# A minibinder across a mixed hydrophobic and acidic surface

A protein surface that mixes hydrocarbon with carboxylates poses an awkward chemical problem. Covering the nonpolar groups releases water favourably, but covering a charge is costly unless it gains a partner. This site, on a glucosaminidase domain-containing protein from *Dielma fastidiosa*, presented both kinds of chemistry to an 88-residue minibinder.

Target sequence: MTNSGVDAPVDQVITPYDKIECFIVEKGLSLSIPNFYILALDYEIDPAFALATWILETGWGKDEGWQTRNNPGGIKCGETYCAFASKDEGLAMMFYTLHQYTHGLISWIGTKTTISEIRNTWNPASDDSTQIYQLMKEIIKS

Starting binder: MIDEKDLKGVDPEEAKAFLKWLDRFGSIVIKRLVKLFGSAQALYKVWLEIVKESGVDPEDADEGLSEGEAMNALAKAYAKLRKEKRKQ

Predicted complex (target, then binder):
Amino acid sequence: MTNSGVDAPVDQVITPYDKIECFIVEKGLSLSIPNFYILALDYEIDPAFALATWILETGWGKDEGWQTRNNPGGIKCGETYCAFASKDEGLAMMFYTLHQYTHGLISWIGTKTTISEIRNTWNPASDDSTQIYQLMKEIIKS
Amino acid sequence: MIDEKDLKGVDPEEAKAFLKWLDRFGSIVIKRLVKLFGSAQALYKVWLEIVKESGVDPEDADEGLSEGEAMNALAKAYAKLRKEKRKQ
């Protein structure tokens, strides 16, 4: 990445498949690798950023939101968290939310394209942008 | 799913090789790949170009073209297609 740290855009670089595969396999993460990667392509999100986001949101795949509700994006259905019929569906909804941010599809939020902009929108209570960036560096080096 | 009838004007052996190569991914991934490129025919044409550029005969692609090589090449092909289709 040529941009500094958390100001790097999440929609400019496509991390190679073998880096994503190697990291998922090495860490034993509960993701379908081809499905995850193709979703990233379809929604125009760097798969390394998407994977770092998934890791942080799901506690490395251990949290109940992922394990039982298939909801890695923490998406609300009314007052409670949504439960999706499959992990594929829940992943698709996480990517769709990221896509909405990068394309300005939520009018009162506007367009958000950098790590820090997206993470501060996604989790306004706590700035986790540096953690996401560090995870991305580990994924890219693998 | 895709079968040979979705691939008109294609050598039967090459069609069979393509379908065998796709079968490794399962139905959800296959549907997503078809959607990315617009049709099974369009996906086949991209796959054939990837195989030819790798120096592997289509009949040997399942063994001769790694998943990572194929996915990286598909990602490049899709990025080019998306750039050409860009809307304002």
């Amino acid at each position: 990445m040529t941009n500094s740290g958390v100001d790097a855009p999440v929609d400019q670089v496509i991390t190679p498949y073998d880096k994503i595969e190697c990291f998922i396999v090495e860490k034993g993460l509960s993701l379908s690798i081809p499905n995850f990667y193709i979703l990233a392509l379809d929604y125009e999100i760097d798969p390394a950023f998407a994977l770092a986001t998934w890791i942080l949101e799901t506690g490395w795949g251990k949290d109940e939101g992922w394990q039982t509700r298939n909801n890695p994006g923490g998406i609300k259905c009314g007052e409670t968290y949504c439960a999706f019929a499959s992990k594929d569906e829940g992943l698709a909804m996480m990517f769709y939310t990221l896509h909405q941010y990068t394309h300005g599809l939520i009018s009162w939020i506007g367009t958000k394209t950098t790590i820090s902009e997206i993470r501060n929108t996604w989790n306004p209570a706590s700035d986790d942008s540096t953690q996401i960036y560090q995870l991305m560096k580990e994924i890219i080096k693998s | 799913m895709i079968d040979e009838k979705d691939l008109k004007g294609v050598d039967p052996e090459e069609a069979k090789a393509f379908l065998k190569w796709l079968d490794r991914f399962g139905s959800i991934v296959i549907k997503r790949l078809v959607k990315l490129f617009g049709s099974a025919q369009a996906l086949y044409k991209v796959w054939l170009e990837i195989v030819k550029e790798s120096g592997v005969d289509p009949e040997d692609a399942d063994e001769g073209l790694s998943e990572g090589e194929a996915m990286n090449a598909l990602a490049k092909a899709y990025a080019k297609l998306r750039k050409e289709k860009r809307k304002q």

All structures and changes in binding described here were computed, not measured. Each round made one or more swaps in the baseline, the best binder up to that point, and was compared with it.

## Helix 5 and the loop before helix 2

Round 1 tried M71H, and the predicted interaction was strongly disfavoured. The binder's Met71, in helix 5, had lain against the target's Tyr17, Pro34 and Ile38. With histidine, no reliable pose emerged. A flexible, nonpolar chain probably suited this patch better than a rigid, polar ring.

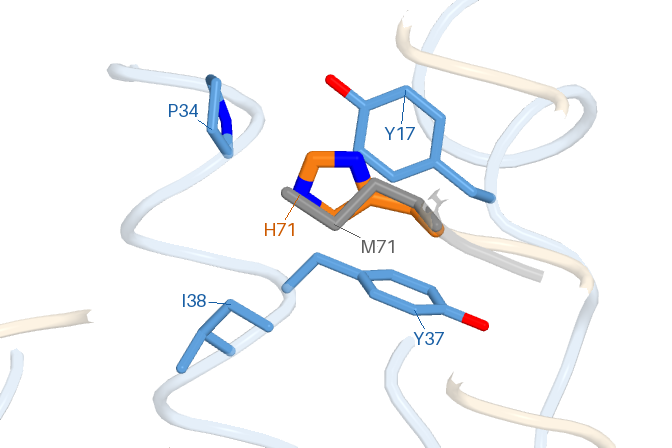
M71H beside target Tyr17, Pro34, Tyr37 and Ile38, with the old side chain gray, the new one orange and target residues blue. Only one of the repeated predictions is pictured each time, with dashes for its possible hydrogen bonds; a bond that most other predictions lack is treated as absent in the text.

In round 2, N72W with A75M fell far below the baseline in predicted binding. On helix 5, Asn72 had touched target Pro16 and hydrogen-bonded to the backbone of Tyr17, while Ala75 met target Leu41. The variant could not be placed with confidence. Crowding was plausible, but neither swap could be blamed individually.

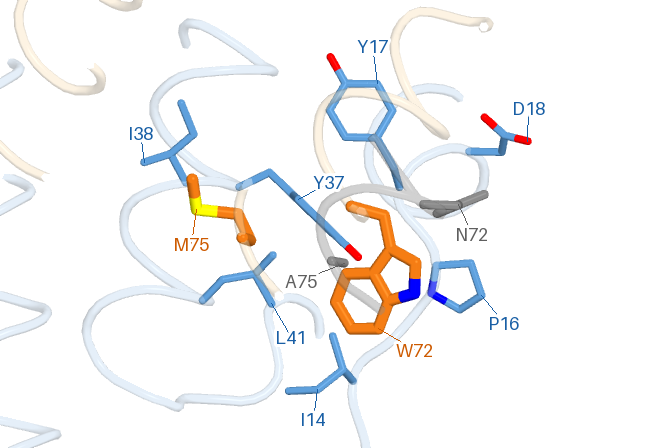
N72W and A75M near target Pro16, Tyr17 and Leu41.

Round 3 compared R82F with the baseline, and the prediction was far worse. Arg82, further along helix 5, had formed a salt bridge with target Glu44. Phenylalanine still touched that glutamate but offered its charge nothing, which likely explained the loss.

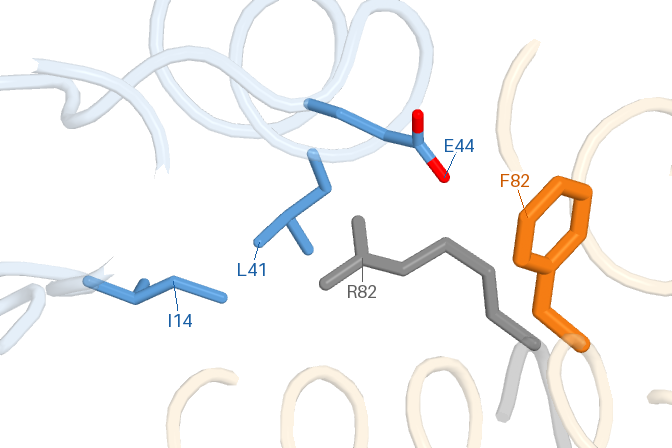
R82F with target Ile14, Leu41 and Glu44.

In round 4, F25E made the binder less sticky in the prediction. Phe25, in a binder loop, had rested on target Pro34, whereas glutamate only grazed it. Aromatic rings stack well on proline, and a carboxylate was presumably a poor substitute.

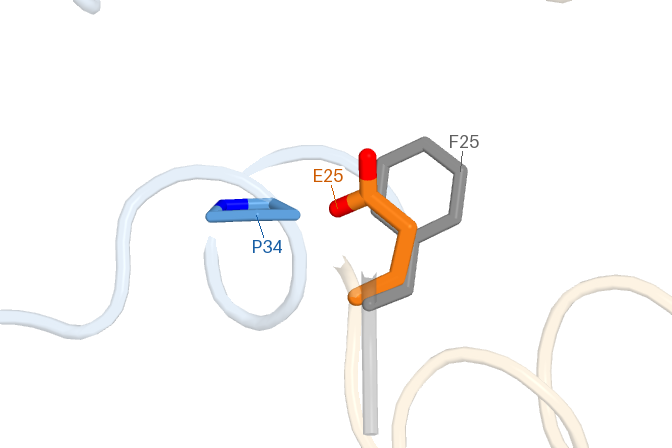
F25E beside target Pro34.

## Helix 2 and the surface around target Ile38

Round 5, I28A, left predicted binding about unchanged, and the baseline was retained. Ile28, in helix 2, had only brushed target Asn35 and Asp88, and alanine made no lasting contact. Meanwhile, the binder's Arg32 traded its bonds to those residues for a salt bridge with target Asp42. Ile28 seemed dispensable in this pose.

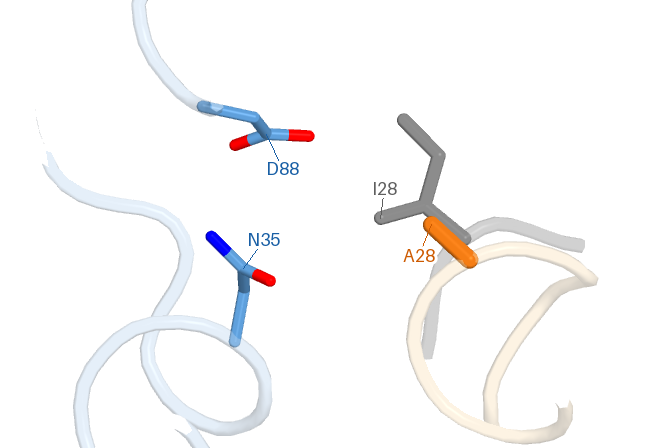
I28A near target Asn35 and Asp88.

Under R32E, in round 6, the modelled interaction was heavily disfavoured. Arg32 had hydrogen-bonded to target Asn35, lain across Ile38 and Leu39, and paired with Asp88. Glutamate yielded no trustworthy pose, consistent with repulsion from the target's nearby aspartates.

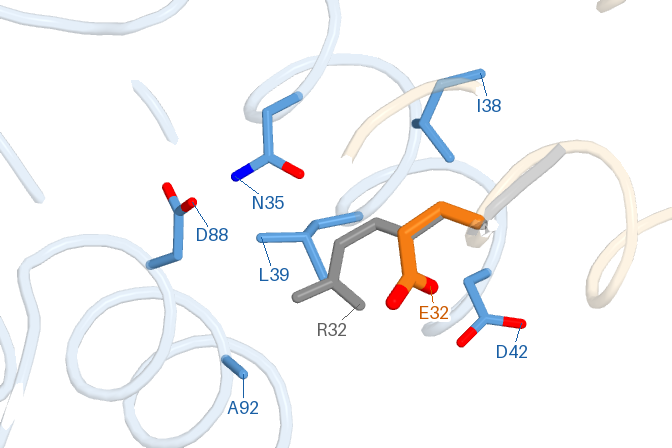
R32E among target Asn35, Ile38, Leu39, Asp42 and Asp88.

Round 7 assessed M71S, which was predicted to underperform the baseline by a wide margin. Methionine's contacts with target Tyr17, Pro34 and Ile38 gave way to an uncertain pose. Serine and histidine differ greatly in size, so their shared failure suggested a need for nonpolar packing here.

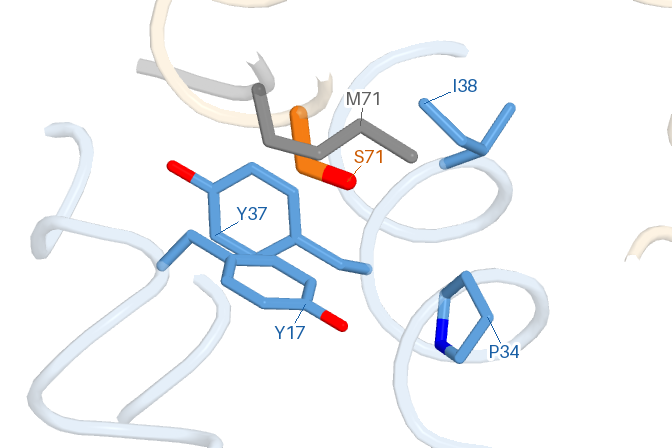
M71S with target Tyr17, Pro34, Tyr37 and Ile38.

Round 8 set Y78F against the baseline, and the computed result was better. Tyr78, in helix 5, had contacted target Leu41, while phenylalanine reached both Leu41 and Asp42. Removing the hydroxyl may have let the ring settle without burying a polar group.

The pose also shifted. Binder Phe25 gained target Ile38, the backbone of binder Gly26 hydrogen-bonded to target Asn35, and binder Ile28 met target Glu89. Binder Arg32 left target Asn35, Ile38 and Leu39, and now engaged Asp42 and Tyr43. The benefit may therefore have been spread across the interface. Y78F became part of the baseline.

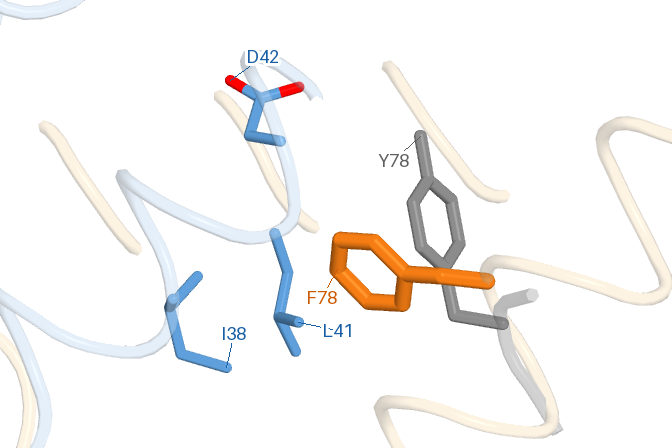
Y78F beside target Ile38, Leu41 and Asp42.

In round 9, F25L with E67P rendered the modelled binder far less sticky. Leucine lost Phe25's hold on target Pro34 and Ile38. In helix 5, Glu67 had packed against and hydrogen-bonded to target Tyr17, which proline scarcely reached. The pose moved, sacrificing the binder's Gly26 backbone bond. Either swap could have been responsible.

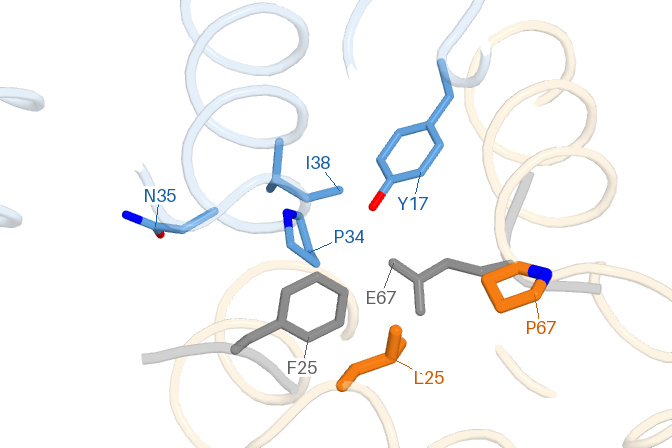
E67P and F25L with target Tyr17, Pro34, Asn35 and Ile38.

For L33F with L74P, in round 10, the calculation suggested much poorer binding. Leu33, in helix 2, had pressed on target Ile38, while Leu74, in helix 5, skimmed Ile38 and Leu41. No dependable pose remained. Proline may have disrupted its helix, or phenylalanine may have been too bulky.

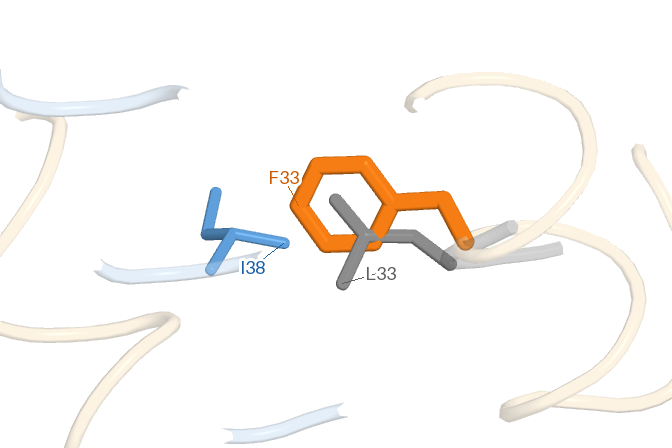
L33F beside target Ile38.

## The surface around target Asp42 and Glu44

With R32W, in round 11, the predicted interaction was sharply disfavoured. Arg32 had supplied a salt bridge to target Asp42 and a hydrogen bond to Tyr43. The tryptophan variant found no convincing placement, perhaps because a bulky, uncharged ring fitted poorly against this polar edge.

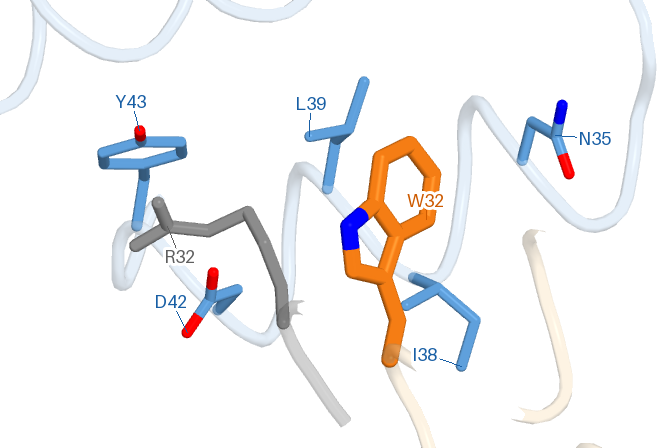
R32W among target Asn35, Ile38, Leu39, Asp42 and Tyr43.

Round 12 paired A75M with R82F, and predicted performance dropped far below the baseline. Ala75 had touched target Leu41. Arg82 had been bridging to target Asp42 and Glu44 and hydrogen-bonding to the backbone of Leu41 and Asp42. The variant's pose was unresolved. Since R82F had already been damaging alone, this revealed little about A75M.

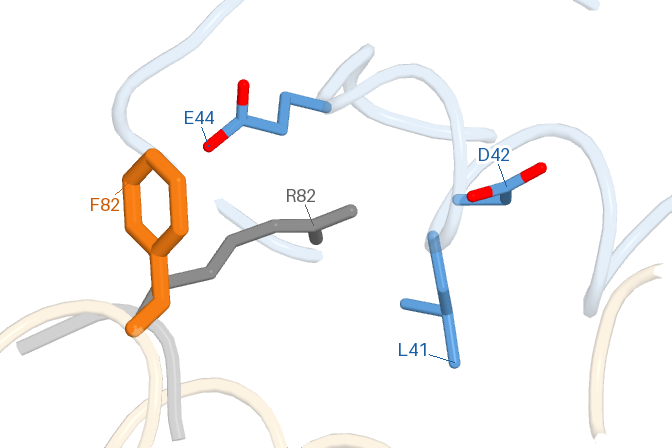
R82F near target Leu41, Asp42 and Glu44, with the variant laid onto the earlier design's pose.

Round 13, R82Y, was computed to be far worse than the baseline. Tyrosine touched and hydrogen-bonded to target Glu44, but arginine's salt bridges and backbone bonds were gone. New packing by binder Leu36 and Ala75 did not compensate. Both aromatic replacements thus pointed to the value of positive charge here.

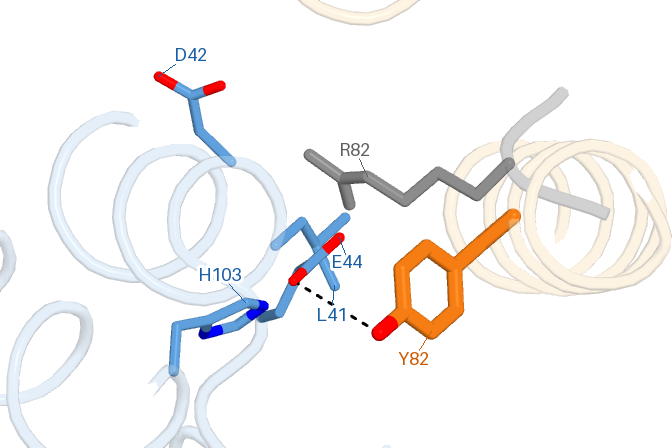
R82Y with target Leu41, Asp42, Glu44 and His103.

In round 14, R32L with L33I left the binder much less sticky in the model. Leu32 made only glancing contact with target Leu39 and Asp42, losing arginine's bonds to Asp42 and Tyr43. Ile33 preserved the contact with target Ile38, but binder Phe78 slipped off Asp42. The missing charge was a plausible cause, although the swaps were not separated.

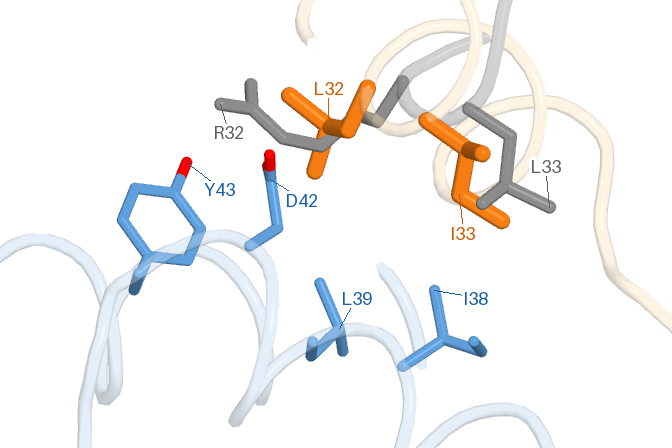
R32L and L33I near target Ile38, Leu39, Asp42 and Tyr43.

## Helix 5 beside target Tyr17

The calculation for E67V, in round 15, indicated much poorer binding. Valine kept contact with target Tyr17 but could not hydrogen-bond to it. The pose shifted, and several contacts gained in round 8 disappeared. Glu67 had sat near the like charge of target Glu21, yet its hydrogen bond apparently outweighed that repulsion.

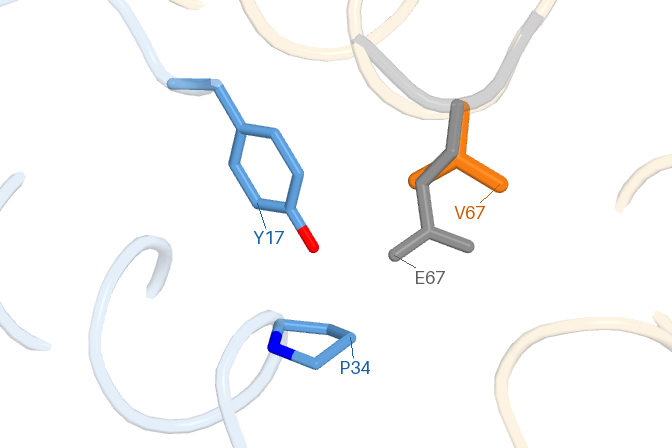
E67V with target Tyr17 and Pro34.

Under G68A with A79K, in round 16, the predicted interaction was favoured. Gly68 had hardly reached target Tyr17, whereas alanine packed against target Asp18, and binder Asn72 gained a hydrogen bond to that aspartate. Position 79 had no persistent target contact before or after. Alanine may have steadied helix 5, and lysine may have complemented the acidic surface, but credit could not be divided. Both swaps entered the baseline.

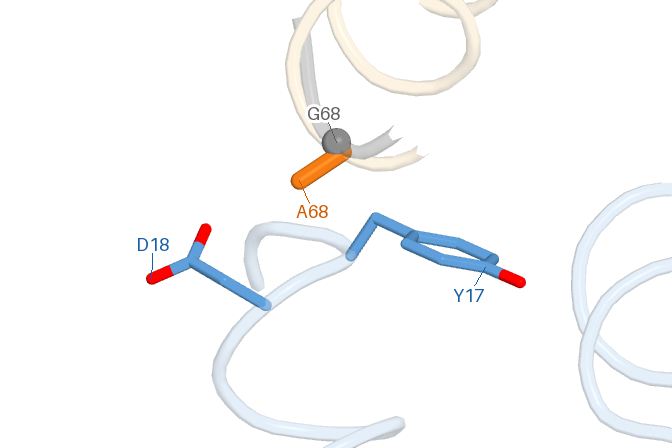
G68A beside target Tyr17 and Asp18.

## Helix 2 facing target Asp42

Round 17 assessed L36R, which was predicted to outperform the baseline. Leu36, in helix 2, had made only faint contact with target Asp42. Arginine formed a salt bridge with it and hydrogen-bonded to its backbone, while binder Arg82 gave up its own bridge to Asp42. A charged partner seemed to suit that aspartate better than hydrocarbon, and L36R was kept.

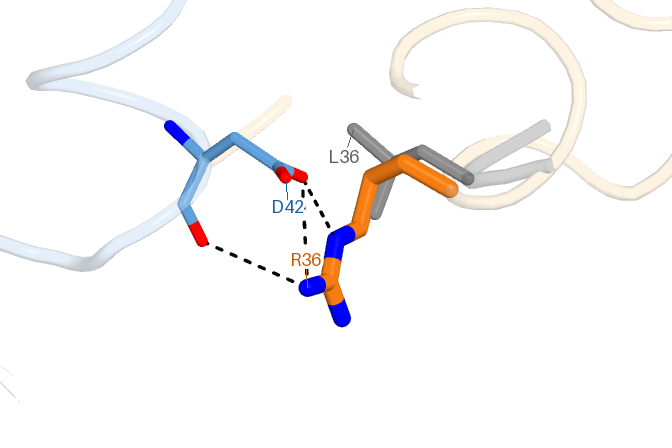
L36R beside target Asp42.

Round 18 compared R32A with the baseline, and the prediction was roughly equivalent. Alanine lost the bonds to target Asp42 and Tyr43, retaining only a light touch on Asp42, while binder Arg86 gained a salt bridge to target Glu44. Arg36 may have made Arg32 less necessary, or small alanine may simply have been easier to accommodate than the earlier replacements. The baseline kept Arg32.

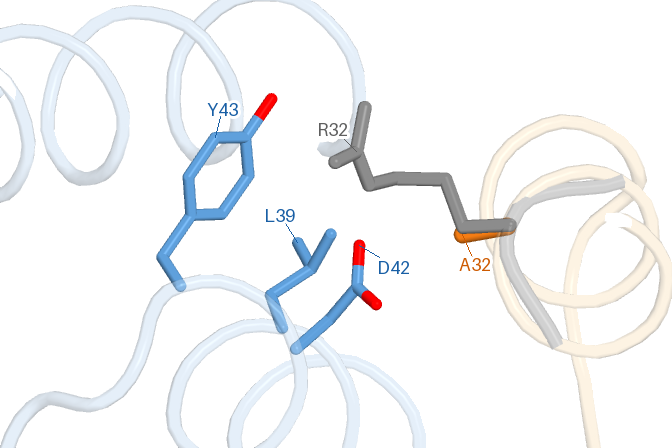
R32A with target Leu39, Asp42 and Tyr43.

## The interface as a whole

The best design carried L36R, G68A, Y78F and A79K. Its predicted binding was far better than that of the starting binder, and its interface was modelled with confidence.

Final binder: MIDEKDLKGVDPEEAKAFLKWLDRFGSIVIKRLVKRFGSAQALYKVWLEIVKESGVDPEDADEGLSEAEAMNALAKAFKKLRKEKRKQ

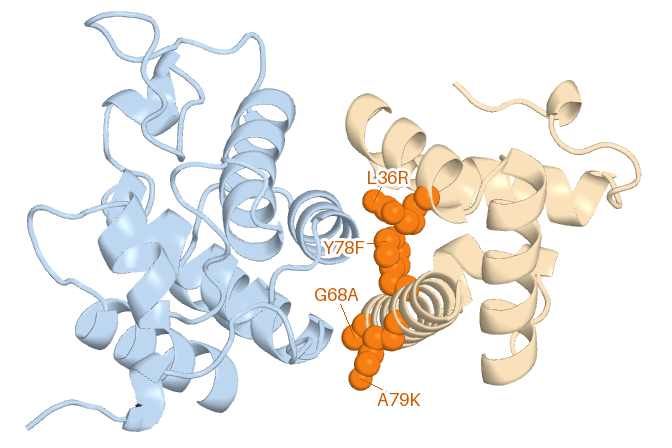
The final complex, with the target pale blue, the binder pale orange and side chains that differ from the start as orange spheres.

The predictions favoured a nonpolar centre over target Pro34, Ile38 and Leu41, with methionine at binder position 71 and phenylalanine at 25 and 78. Binder Val29, Leu33, Leu74 and Ala75 completed this packing, though none was varied alone. Near target Tyr17 and Asp18, they favoured keeping the hydrogen bond from binder Glu67, with Asn72 alongside and Ala68 adopted together with Lys79.

At the acidic edge, the predictions favoured arginine at binder positions 36 and 82, facing target Asp42 and Glu44. Position 32 accepted arginine or, with Arg36 present, alanine. The choices to avoid were polar residues at 71, glutamate at 25 or 32, valine at 67, and aromatic replacements at 32 or 82. Helix prolines and larger residues at 72 and 75 also warranted caution, although they were tried only in combination.